# Reshaping a nanobody interface against a carrier domain

The starting design was a 124-residue nanobody set against the helices and neighbouring loops of a carrier domain-containing protein from Streptomycetaceae.

Target sequence: MDQTDPRQGPPTDDRAWLLDACAAITDQPVDADANLFEQGLTSLGVVRLSGAIQRRHGLRLGAVDLHDHPTVTQLSALIADRKESGV

Starting nanobody: QVQLQESGGGLVQPGGSLRLSCAASGFTLGNFAMSWVRQAPGEGREWVSGIRGAGGGTDYADSVKGRFTIARDNVKNTLYLLMDSLKSDDTAVYYCAKVLYWDPSSGDYSVDSWGQGTQVTVSS

The predicted pose of the binder on its target:
Amino acid sequence: MDQTDPRQGPPTDDRAWLLDACAAITDQPVDADANLFEQGLTSLGVVRLSGAIQRRHGLRLGAVDLHDHPTVTQLSALIADRKESGV
Amino acid sequence: QVQLQESGGGLVQPGGSLRLSCAASGFTLGNFAMSWVRQAPGEGREWVSGIRGAGGGTDYADSVKGRFTIARDNVKNTLYLLMDSLKSDDTAVYYCAKVLYWDPSSGDYSVDSWGQGTQVTVSS
């Protein structure tokens, strides 16, 4: 957590676009620190979100990854970590 | 049921101005990311501008920056595109879209729901 580099993090886009994508998929505004599955993320929503992440970043995140990292904050950190390690 | 209806297109001279509107129903427009996307004759669709849900941050494609303004009116549940200094290259069908995201550097974007489009023609 404290090793993410807030001074140099991806421009606001990883967090901001995740919030927008999740809101569109769940049809409601989402809290970045609350569990997405409790905010309306369904199995279809997982597929849609995984597809959006793959298009945006080229990363193959699946249902297990989203269940293990079920908040926008956690997903944003996972995406940053995977981009650093190359997928 | 999500519905998006664009209006305000028409024929305008180069250098002229238009305001496009997009009336939304079935959802609260101000809670979601929204964009304008255009399609010129014989070409693919091009992302033009976006406005985020909470916070209202905006982005524009380089080709329209400084000339176009995206805005919304949450009371009327309506999205706008204010277009100034129009050029022949701006001739296109303009679509309102509820979006998952956009990337202003590449112009990539992902759409949840499309409107039907409104024609803008810039010609002398």
């Amino acid at each position: 957590m404290d090793q993410t580099d807030p001074r140099q993090g991806p421009p606001t886009d990883d967090r901001a676009w995740l919030l927008d994508a999740c809101a569109a998929i769940t049809d409601q505004p989402v809290d970045a620190d609350a569990n997405l599955f409790e905010q309306g993320l369904t199995s279809l929503g997982v597929v849609r979100l995984s597809g959006a992440i793959q298009r945006r970043h080229g990363l193959r995140l699946g249902a297990v990854d989203l269940h293990d990292h079920p908040t926008v904050t956690q997903l944003s950190a996972l995406i940053a970590d995977r981009k650093e390690s190359g997928v | 049921q999500v519905q998006l209806q664009e209006s305000g297109g028409g024929l305008v001279q180069p250098g002229g101005s238009l305001r496009l509107s997009c009336a939304a129903s079935g959802f609260t427009l101000g809670n979601f990311a929204m964009s304008w996307v255009r399609q010129a004759p014989g070409e693919g669709r091009e992302w033009v501008s976006g406005i985020r849900g909470a916070g209202g941050g905006t982005d524009y494609a380089d080709s329209v920056k400084g000339r176009f303004t995206i805005a919304r009116d949450n009371v009327k549940n309506t999205l706008y595109l204010l277009m100034d200094s129009l050029k022949s290259d701006d001739t296109a069908v303009y679509y309102c879209a509820k979006v998952l995201y956009w990337d202003p550097s590449s112009g990539d974007y992902s759409v949840d729901s499309w409107g039907q489009g409104t024609q803008v023609t810039v010609s002398s």

Residues are numbered sequentially along each chain, without an antibody numbering scheme. All three of the nanobody's binding loops met the target. In CDR1, Asn31 lay against target Pro29, Phe32 covered target Ala23, Ala24, Asp27 and Gln28, and Ala33 rested on target Asp20. In CDR2, Arg52 touched target Ala16 and formed a salt bridge with target Asp20.

In CDR3, Leu100 sat on target Ala21, Ala24 and Ile25, while Tyr101 lay against target Trp17 and Arg56. Lys98 and Asp112 formed salt bridges with target Asp27 and Arg48, respectively, and Ser110 made a hydrogen bond to target Arg55.

All structures and binding effects were computed, and none was measured. Each variant was made from, and compared with, the best design so far, called the parent.

## Tyr101 to Glu

Changing Tyr101 to Glu in CDR3 was predicted to impair binding. The tyrosine had rested against target Trp17 and Arg56, and without it the nanobody could not be placed reliably. Glutamate might seem a good partner for arginine, but it probably could not replace the broad surface of an aromatic ring. Tyr101 was kept.

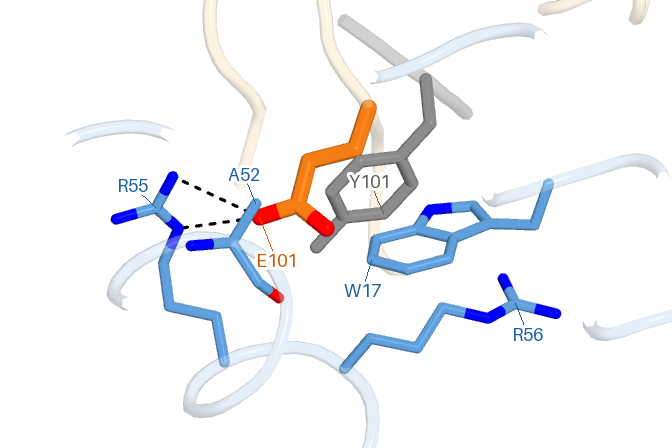
Tyr101 to Glu, with the old side chain in gray, the new one in orange, and target Trp17, Ala52, Arg55 and Arg56 in blue. Throughout, dashed lines are the polar contacts of just the one model drawn; the text follows the consensus of the predictions, so the two can differ.

## Gly55 to Asn and Ser110 to Glu

With Gly55 changed to Asn in CDR2 and Ser110 to Glu in CDR3, the modelled interface improved. Glu110 replaced the serine's hydrogen bond to target Arg55 with a salt bridge. Asn55 grazed target Ala16, whereas glycine had made no steady contact. Elsewhere, Arg52 gained a salt bridge with target Asp13, Gly53 a backbone hydrogen bond to target Asp20, and Ala54 contact with target Leu19.

Charge pairing was a plausible contributor, but neither edit was tested alone. Both were carried forward.

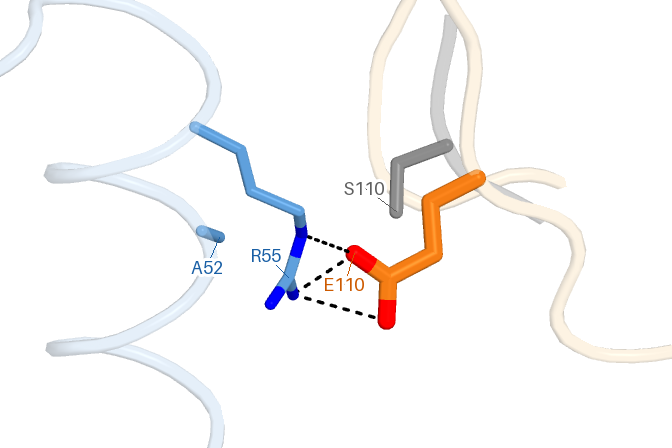
Ser110 to Glu beside target Ala52 and Arg55.

## Asp112 to Val

Replacing Asp112 with Val in CDR3 was predicted to be neutral. A salt bridge with target Arg48 gave way to light contact with that residue and target Ala24. Arg52 also lost its bridge to target Asp20, and Leu100 its contact with target Ala24. Glu110, however, now paired with target Arg48, which may have compensated. The parent was retained.

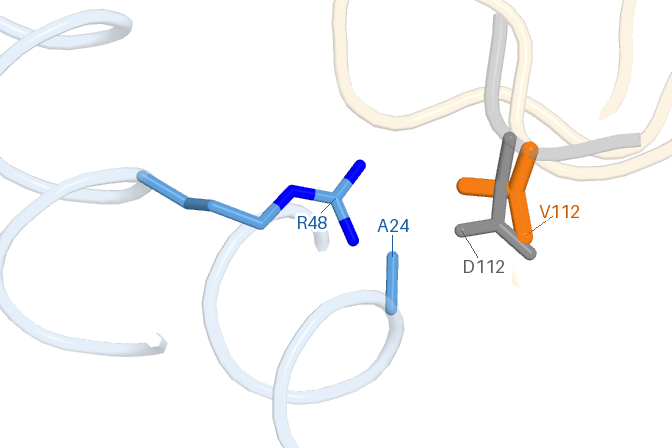
Asp112 to Val beside target Ala24 and Arg48.

## Leu100 to Phe

The Leu100 to Phe variant came out ahead in the prediction. In the parent, this CDR3 leucine touched target Ala24 and Ile25. Phenylalanine gave up the first, kept the second and reached target Ala21, Arg48 and Ala52, suggesting that the ring better spanned these helical surfaces. Glu110 gained a salt bridge with target Arg48, while Arg52 lost its bridge to target Asp20. This variant became the parent.

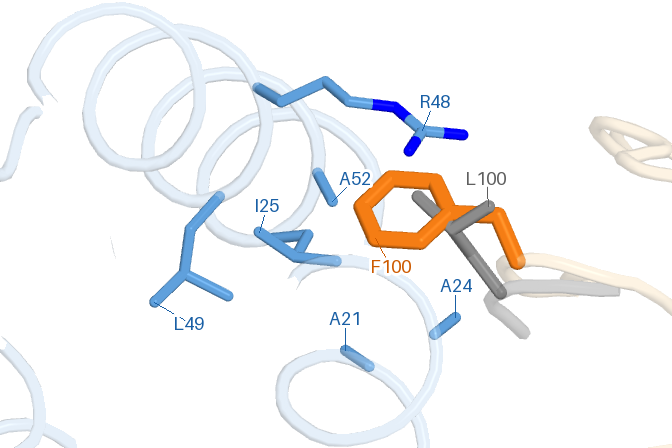
Leu100 to Phe among target Ala21, Ala24, Ile25, Arg48, Leu49 and Ala52.

## Phe32 to Glu and Ala54 to Tyr

Together, Phe32 to Glu in CDR1 and Ala54 to Tyr in CDR2 were predicted to be strongly deleterious. Phe32 had covered target Ala23, Asp27 and Gln28. Ala54 had fitted against target Ala16 and Leu19, with its backbone hydrogen-bonded to target Asp20.

No dependable arrangement emerged for the variant, and it was dropped. Repulsion near target Asp27 or crowding by the tyrosine could have been responsible, but this pair could not separate the two.

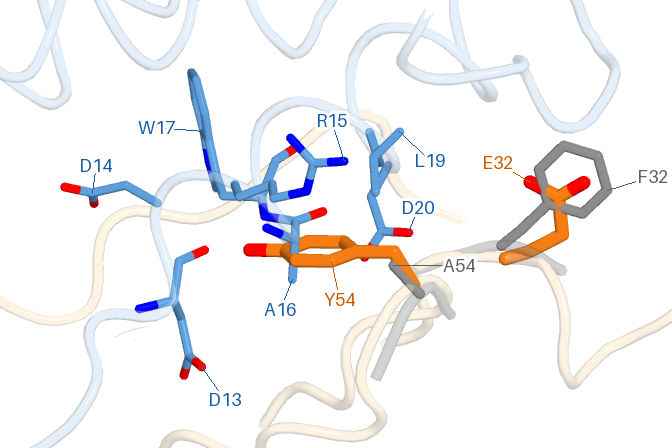
Ala54 to Tyr and Phe32 to Glu, laid onto the parent's pose, with target residues including Ala16, Leu19 and Asp20.

## Phe100 to Trp

When Phe100 was changed to Trp, the modelled interface deteriorated sharply. Tryptophan still touched target Ile25 and Ala52 and added target Ala24, but lost target Ala21 and Arg48. Glu110 no longer paired with target Arg48, and Phe32 came away from target Gln28. The larger ring system probably fitted poorly enough to disturb other contacts, so Phe100 stayed.

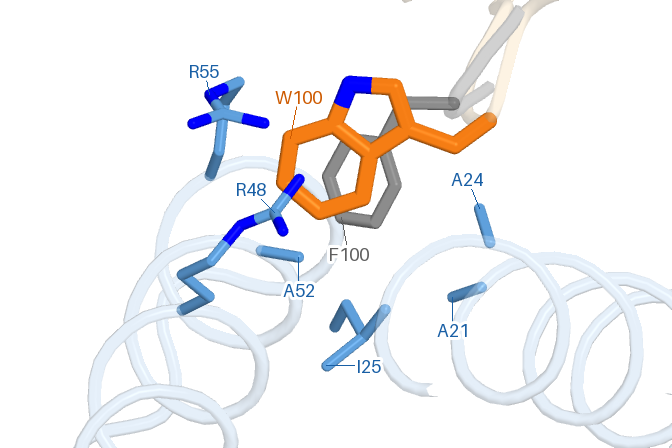
Phe100 to Trp near target Ala21, Ala24, Ile25, Arg48 and Ala52, with the parent laid onto the new pose.

## Ala54 to Tyr

On its own, Ala54 to Tyr was predicted to impair binding severely. Tyrosine kept contact with target Ala16 and Leu19 but lost the backbone hydrogen bond to target Asp20. Arg52 switched from target Asp13 to Asp20, and Phe100 from target Ala21 to Ala24.

The bulky ring may have displaced the CDR2 backbone, and the edit was discarded. Since it was damaging alone, the earlier paired variant gave no separate verdict on Glu32.

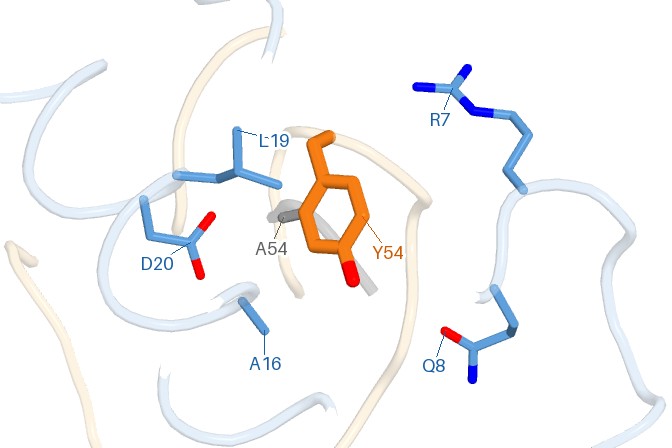
Ala54 to Tyr near target Arg7, Gln8, Ala16, Leu19 and Asp20.

## Gly53 to Asn

The Gly53 to Asn variant fell far behind in the prediction. The backbone of this CDR2 glycine had hydrogen-bonded to target Asp20, and with asparagine the nanobody's position became uncertain. Glycine permits close approach and unusual backbone angles, either of which may have mattered here. The parent was unchanged.

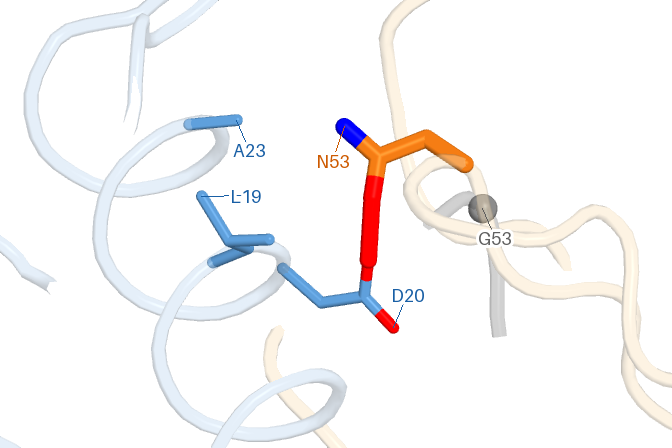
Gly53 to Asn beside target Leu19, Asp20 and Ala23.

## Asp112 to Glu

Lengthening Asp112 to Glu left predicted binding about the same. Glutamate preserved the salt bridge with target Arg48 and added contact with target Ala24. The position apparently had room for the extra methylene group but gained little from it, and Asp112 was kept.

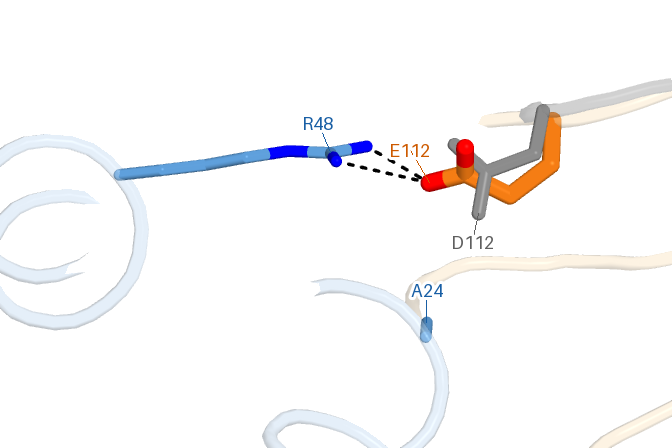
Asp112 to Glu beside target Ala24 and Arg48.

## Asp112 to Phe

With Asp112 changed to Phe, the nanobody was predicted to bind much more weakly. Aspartate had paired with target Arg48, whereas the variant had no reliable placement and was set aside. Loss of charge alone was an unlikely explanation, because valine had been tolerated in an earlier parent. The bulk of the ring was the more probable cause.

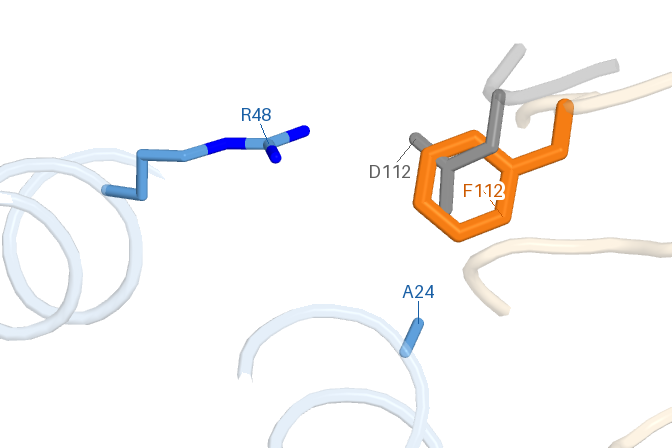
Asp112 to Phe beside target Ala24 and Arg48.

## Asn31 to Ile

The CDR1 edit Asn31 to Ile was predicted to be deleterious. Both side chains lay against target Pro29, so the local contact did not explain the result. Farther away, Phe32 lost target Gln28, Ala54 lost target Ala16, and Arg52 exchanged target Asp13 for Asp20. The branched side chain may have altered how the loops sat, and Asn31 was retained.

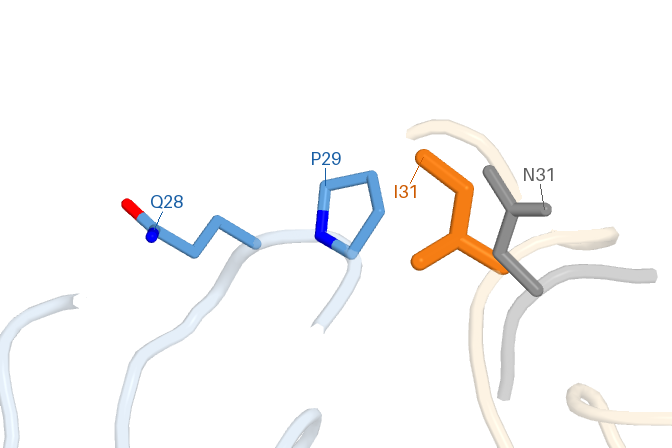
Asn31 to Ile beside target Gln28 and Pro29.

## Arg52 to Ser

Changing Arg52 to Ser in CDR2 improved the modelled interface greatly. Arginine had formed a salt bridge with target Asp13, but it also lay close to the like charge of target Arg56. Serine instead hydrogen-bonded to target Asp20, and the nanobody shifted. New hydrogen bonds joined the backbones of Thr58 and target Pro10, linked Asp59 to target Thr12, and tied the Trp102 backbone to target Trp17.

The short side chain probably relieved repulsion and allowed a closer fit, which would outweigh the lost salt bridge. This variant became the parent.

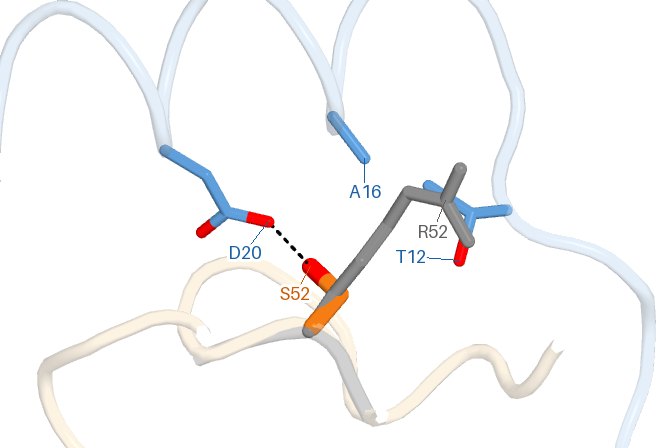
Arg52 to Ser near target Thr12, Ala16 and Asp20, with the parent laid onto the new pose.

## Gly53 to Thr

Replacing Gly53 with Thr was predicted to impair binding greatly. Threonine kept the backbone hydrogen bond to target Asp20 and added one from its side chain. However, Ala54 lost its own backbone bond to that aspartate, and Phe100 lost target Ala21 and Ala52. As with asparagine, a side chain here seemed to disturb the surrounding fit, and glycine remained.

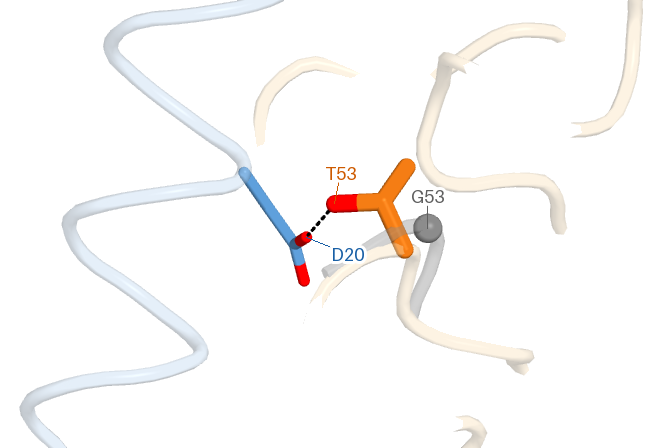
Gly53 to Thr beside target Asp20.

## Ala33 to Lys and Ala54 to Leu

The variant combining Ala33 to Lys with Ala54 to Leu came out far behind in the prediction. Both alanines had met target Asp20, and Ala54 had also touched target Ala16 and Leu19. The new complex could not be modelled with confidence. Although lysine offered a complementary charge and leucine more hydrophobic surface, either may have been too large. Neither was kept.

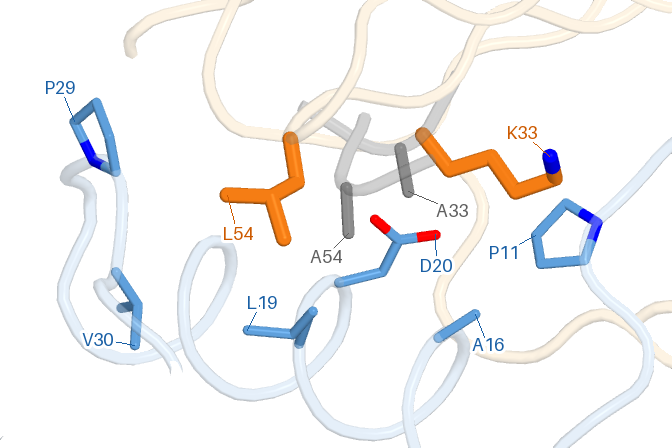
Ala54 to Leu and Ala33 to Lys, with target residues including Ala16, Leu19, Asp20 and Pro29.

## Gly57 to Thr and Phe100 to Leu

Changing Gly57 to Thr while returning Phe100 to Leu was predicted to be highly deleterious. In CDR2, Gly57 had brushed target Pro10, Pro11 and Thr12, whereas threonine made no lasting contact. Leu100 touched target Ala24 and Ile25 and made a backbone hydrogen bond with target Ala21, but did not reach target Arg48 or Ala52.

The nanobody shifted and lost the hydrogen bonds that Thr58, Asp59 and Trp102 had gained with Ser52. Leucine had already ranked below phenylalanine, but the share due to Thr57 was unknown. The parent stood.

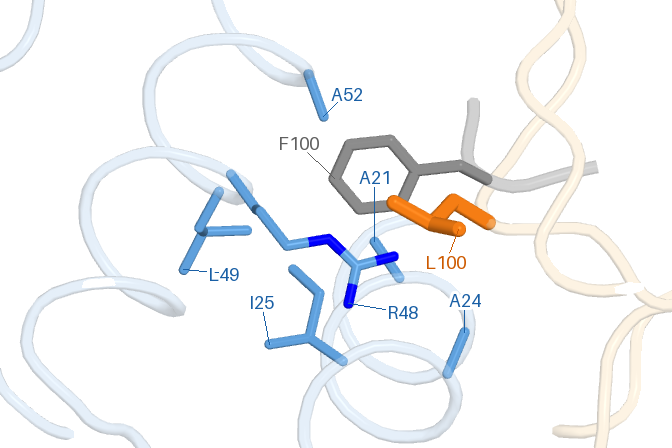
Phe100 to Leu among target Ala21, Ala24, Ile25, Arg48, Leu49 and Ala52.

## Ala33 to Val and Thr58 to Leu

With Ala33 changed to Val and Thr58 to Leu, the modelled interface deteriorated markedly. Val33 still touched target Asp20, but Leu58 only skimmed the loop where threonine had hydrogen-bonded to the backbone of target Gly9 and Pro10. The nanobody moved, gaining some contacts, while Asp59 lost target Thr12, Phe100 lost target Ala21, and Glu110 lost target Arg48.

Either the missing hydroxyl in CDR2 or the added bulk in CDR1 could have caused the shift. Both edits were dropped.

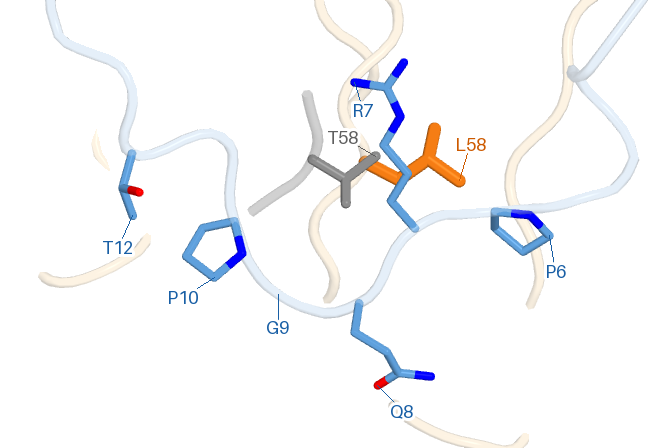
Thr58 to Leu beside target Pro6, Arg7, Gln8, Gly9, Pro10 and Thr12.

## Ser52 to Thr

The Ser52 to Thr variant was predicted to bind far more weakly. Serine's hydrogen bond to target Asp20 gave way to a glancing contact. Tyr101 also lost target Ala52, and Trp102 its backbone bond to target Trp17. Threonine has a hydroxyl too, but its extra methyl group may have prevented the same geometry. Ser52 was retained.

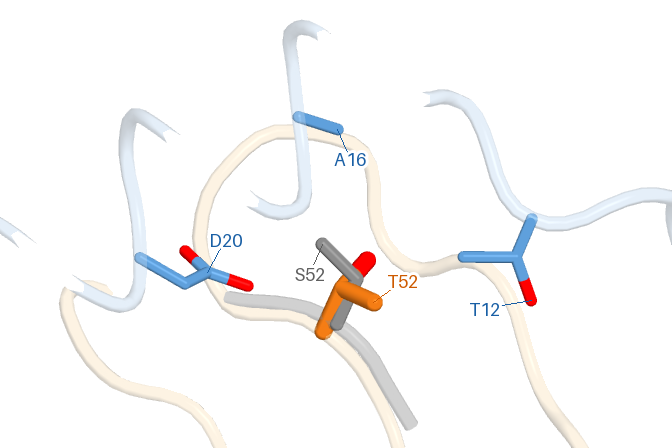
Ser52 to Thr near target Thr12, Ala16 and Asp20.

## Ala54 to Gly and Glu110 to Leu

The combination of Ala54 to Gly and Glu110 to Leu was predicted to impair binding severely. Glycine removed the methyl group beside target Ala16 and Leu19, while leucine removed the charge paired with target Arg48 and Arg55. No trustworthy binding position was found. Either loss could have contributed, and the parent was kept.

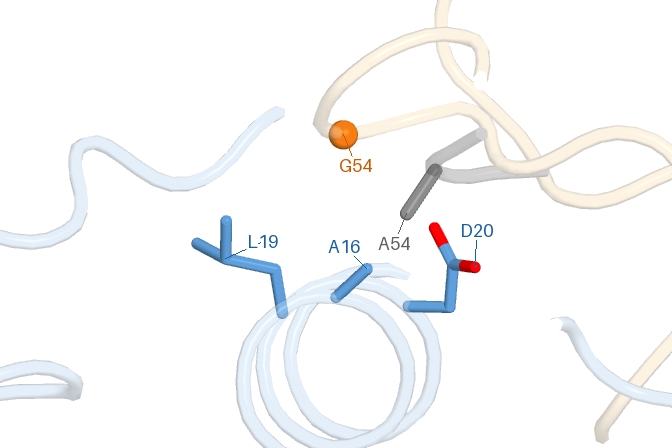
Ala54 to Gly beside target Ala16, Leu19 and Asp20.

## The final design and what the predictions favor

The best design carried Arg52 to Ser, Gly55 to Asn, Leu100 to Phe and Ser110 to Glu. It came out far ahead of the start in the prediction, with a confidently modelled interface.

Final nanobody: QVQLQESGGGLVQPGGSLRLSCAASGFTLGNFAMSWVRQAPGEGREWVSGISGANGGTDYADSVKGRFTIARDNVKNTLYLLMDSLKSDDTAVYYCAKVFYWDPSSGDYEVDSWGQGTQVTVSS

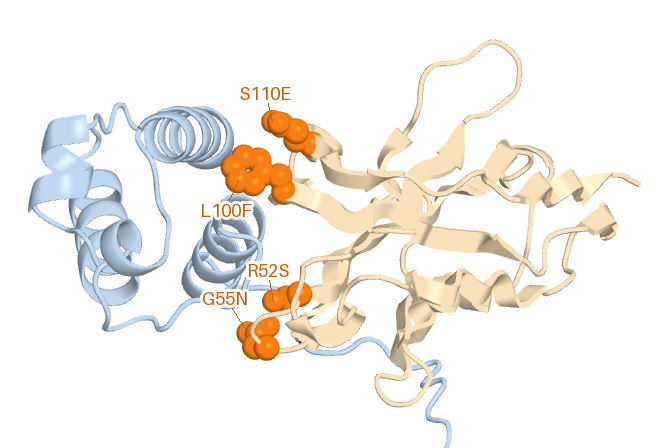
The final complex, with the target in pale blue, the nanobody in pale orange and the side chains that differ from the start as orange spheres.

Around target Asp20, the predictions favor small CDR2 residues: Ser52 for its hydrogen bond, and Gly53 and Ala54 for close backbone contact. Thr58 and Asp59 extend this polar surface to the target's N-terminal loop, although their individual contributions, like those of Phe32, Ala33 and Asn55, were not isolated.

In CDR3, they favor Phe100 against target Ala21, Ile25, Arg48 and Ala52, in preference to leucine or tryptophan, and aromatic Tyr101 beside target Trp17. Acidic Asp108, Glu110 and Asp112 complement the patch formed by target Arg48 and Arg55, though position 112 also tolerated valine and glutamate.

The predictions argue against arginine or threonine at nanobody position 52, added bulk at 53 or 54, isoleucine at 31, glutamate at 101 and a large ring at 112. On this target, they favor side chains that preserve the fit of the loops, even at the cost of a local salt bridge or hydrogen bond.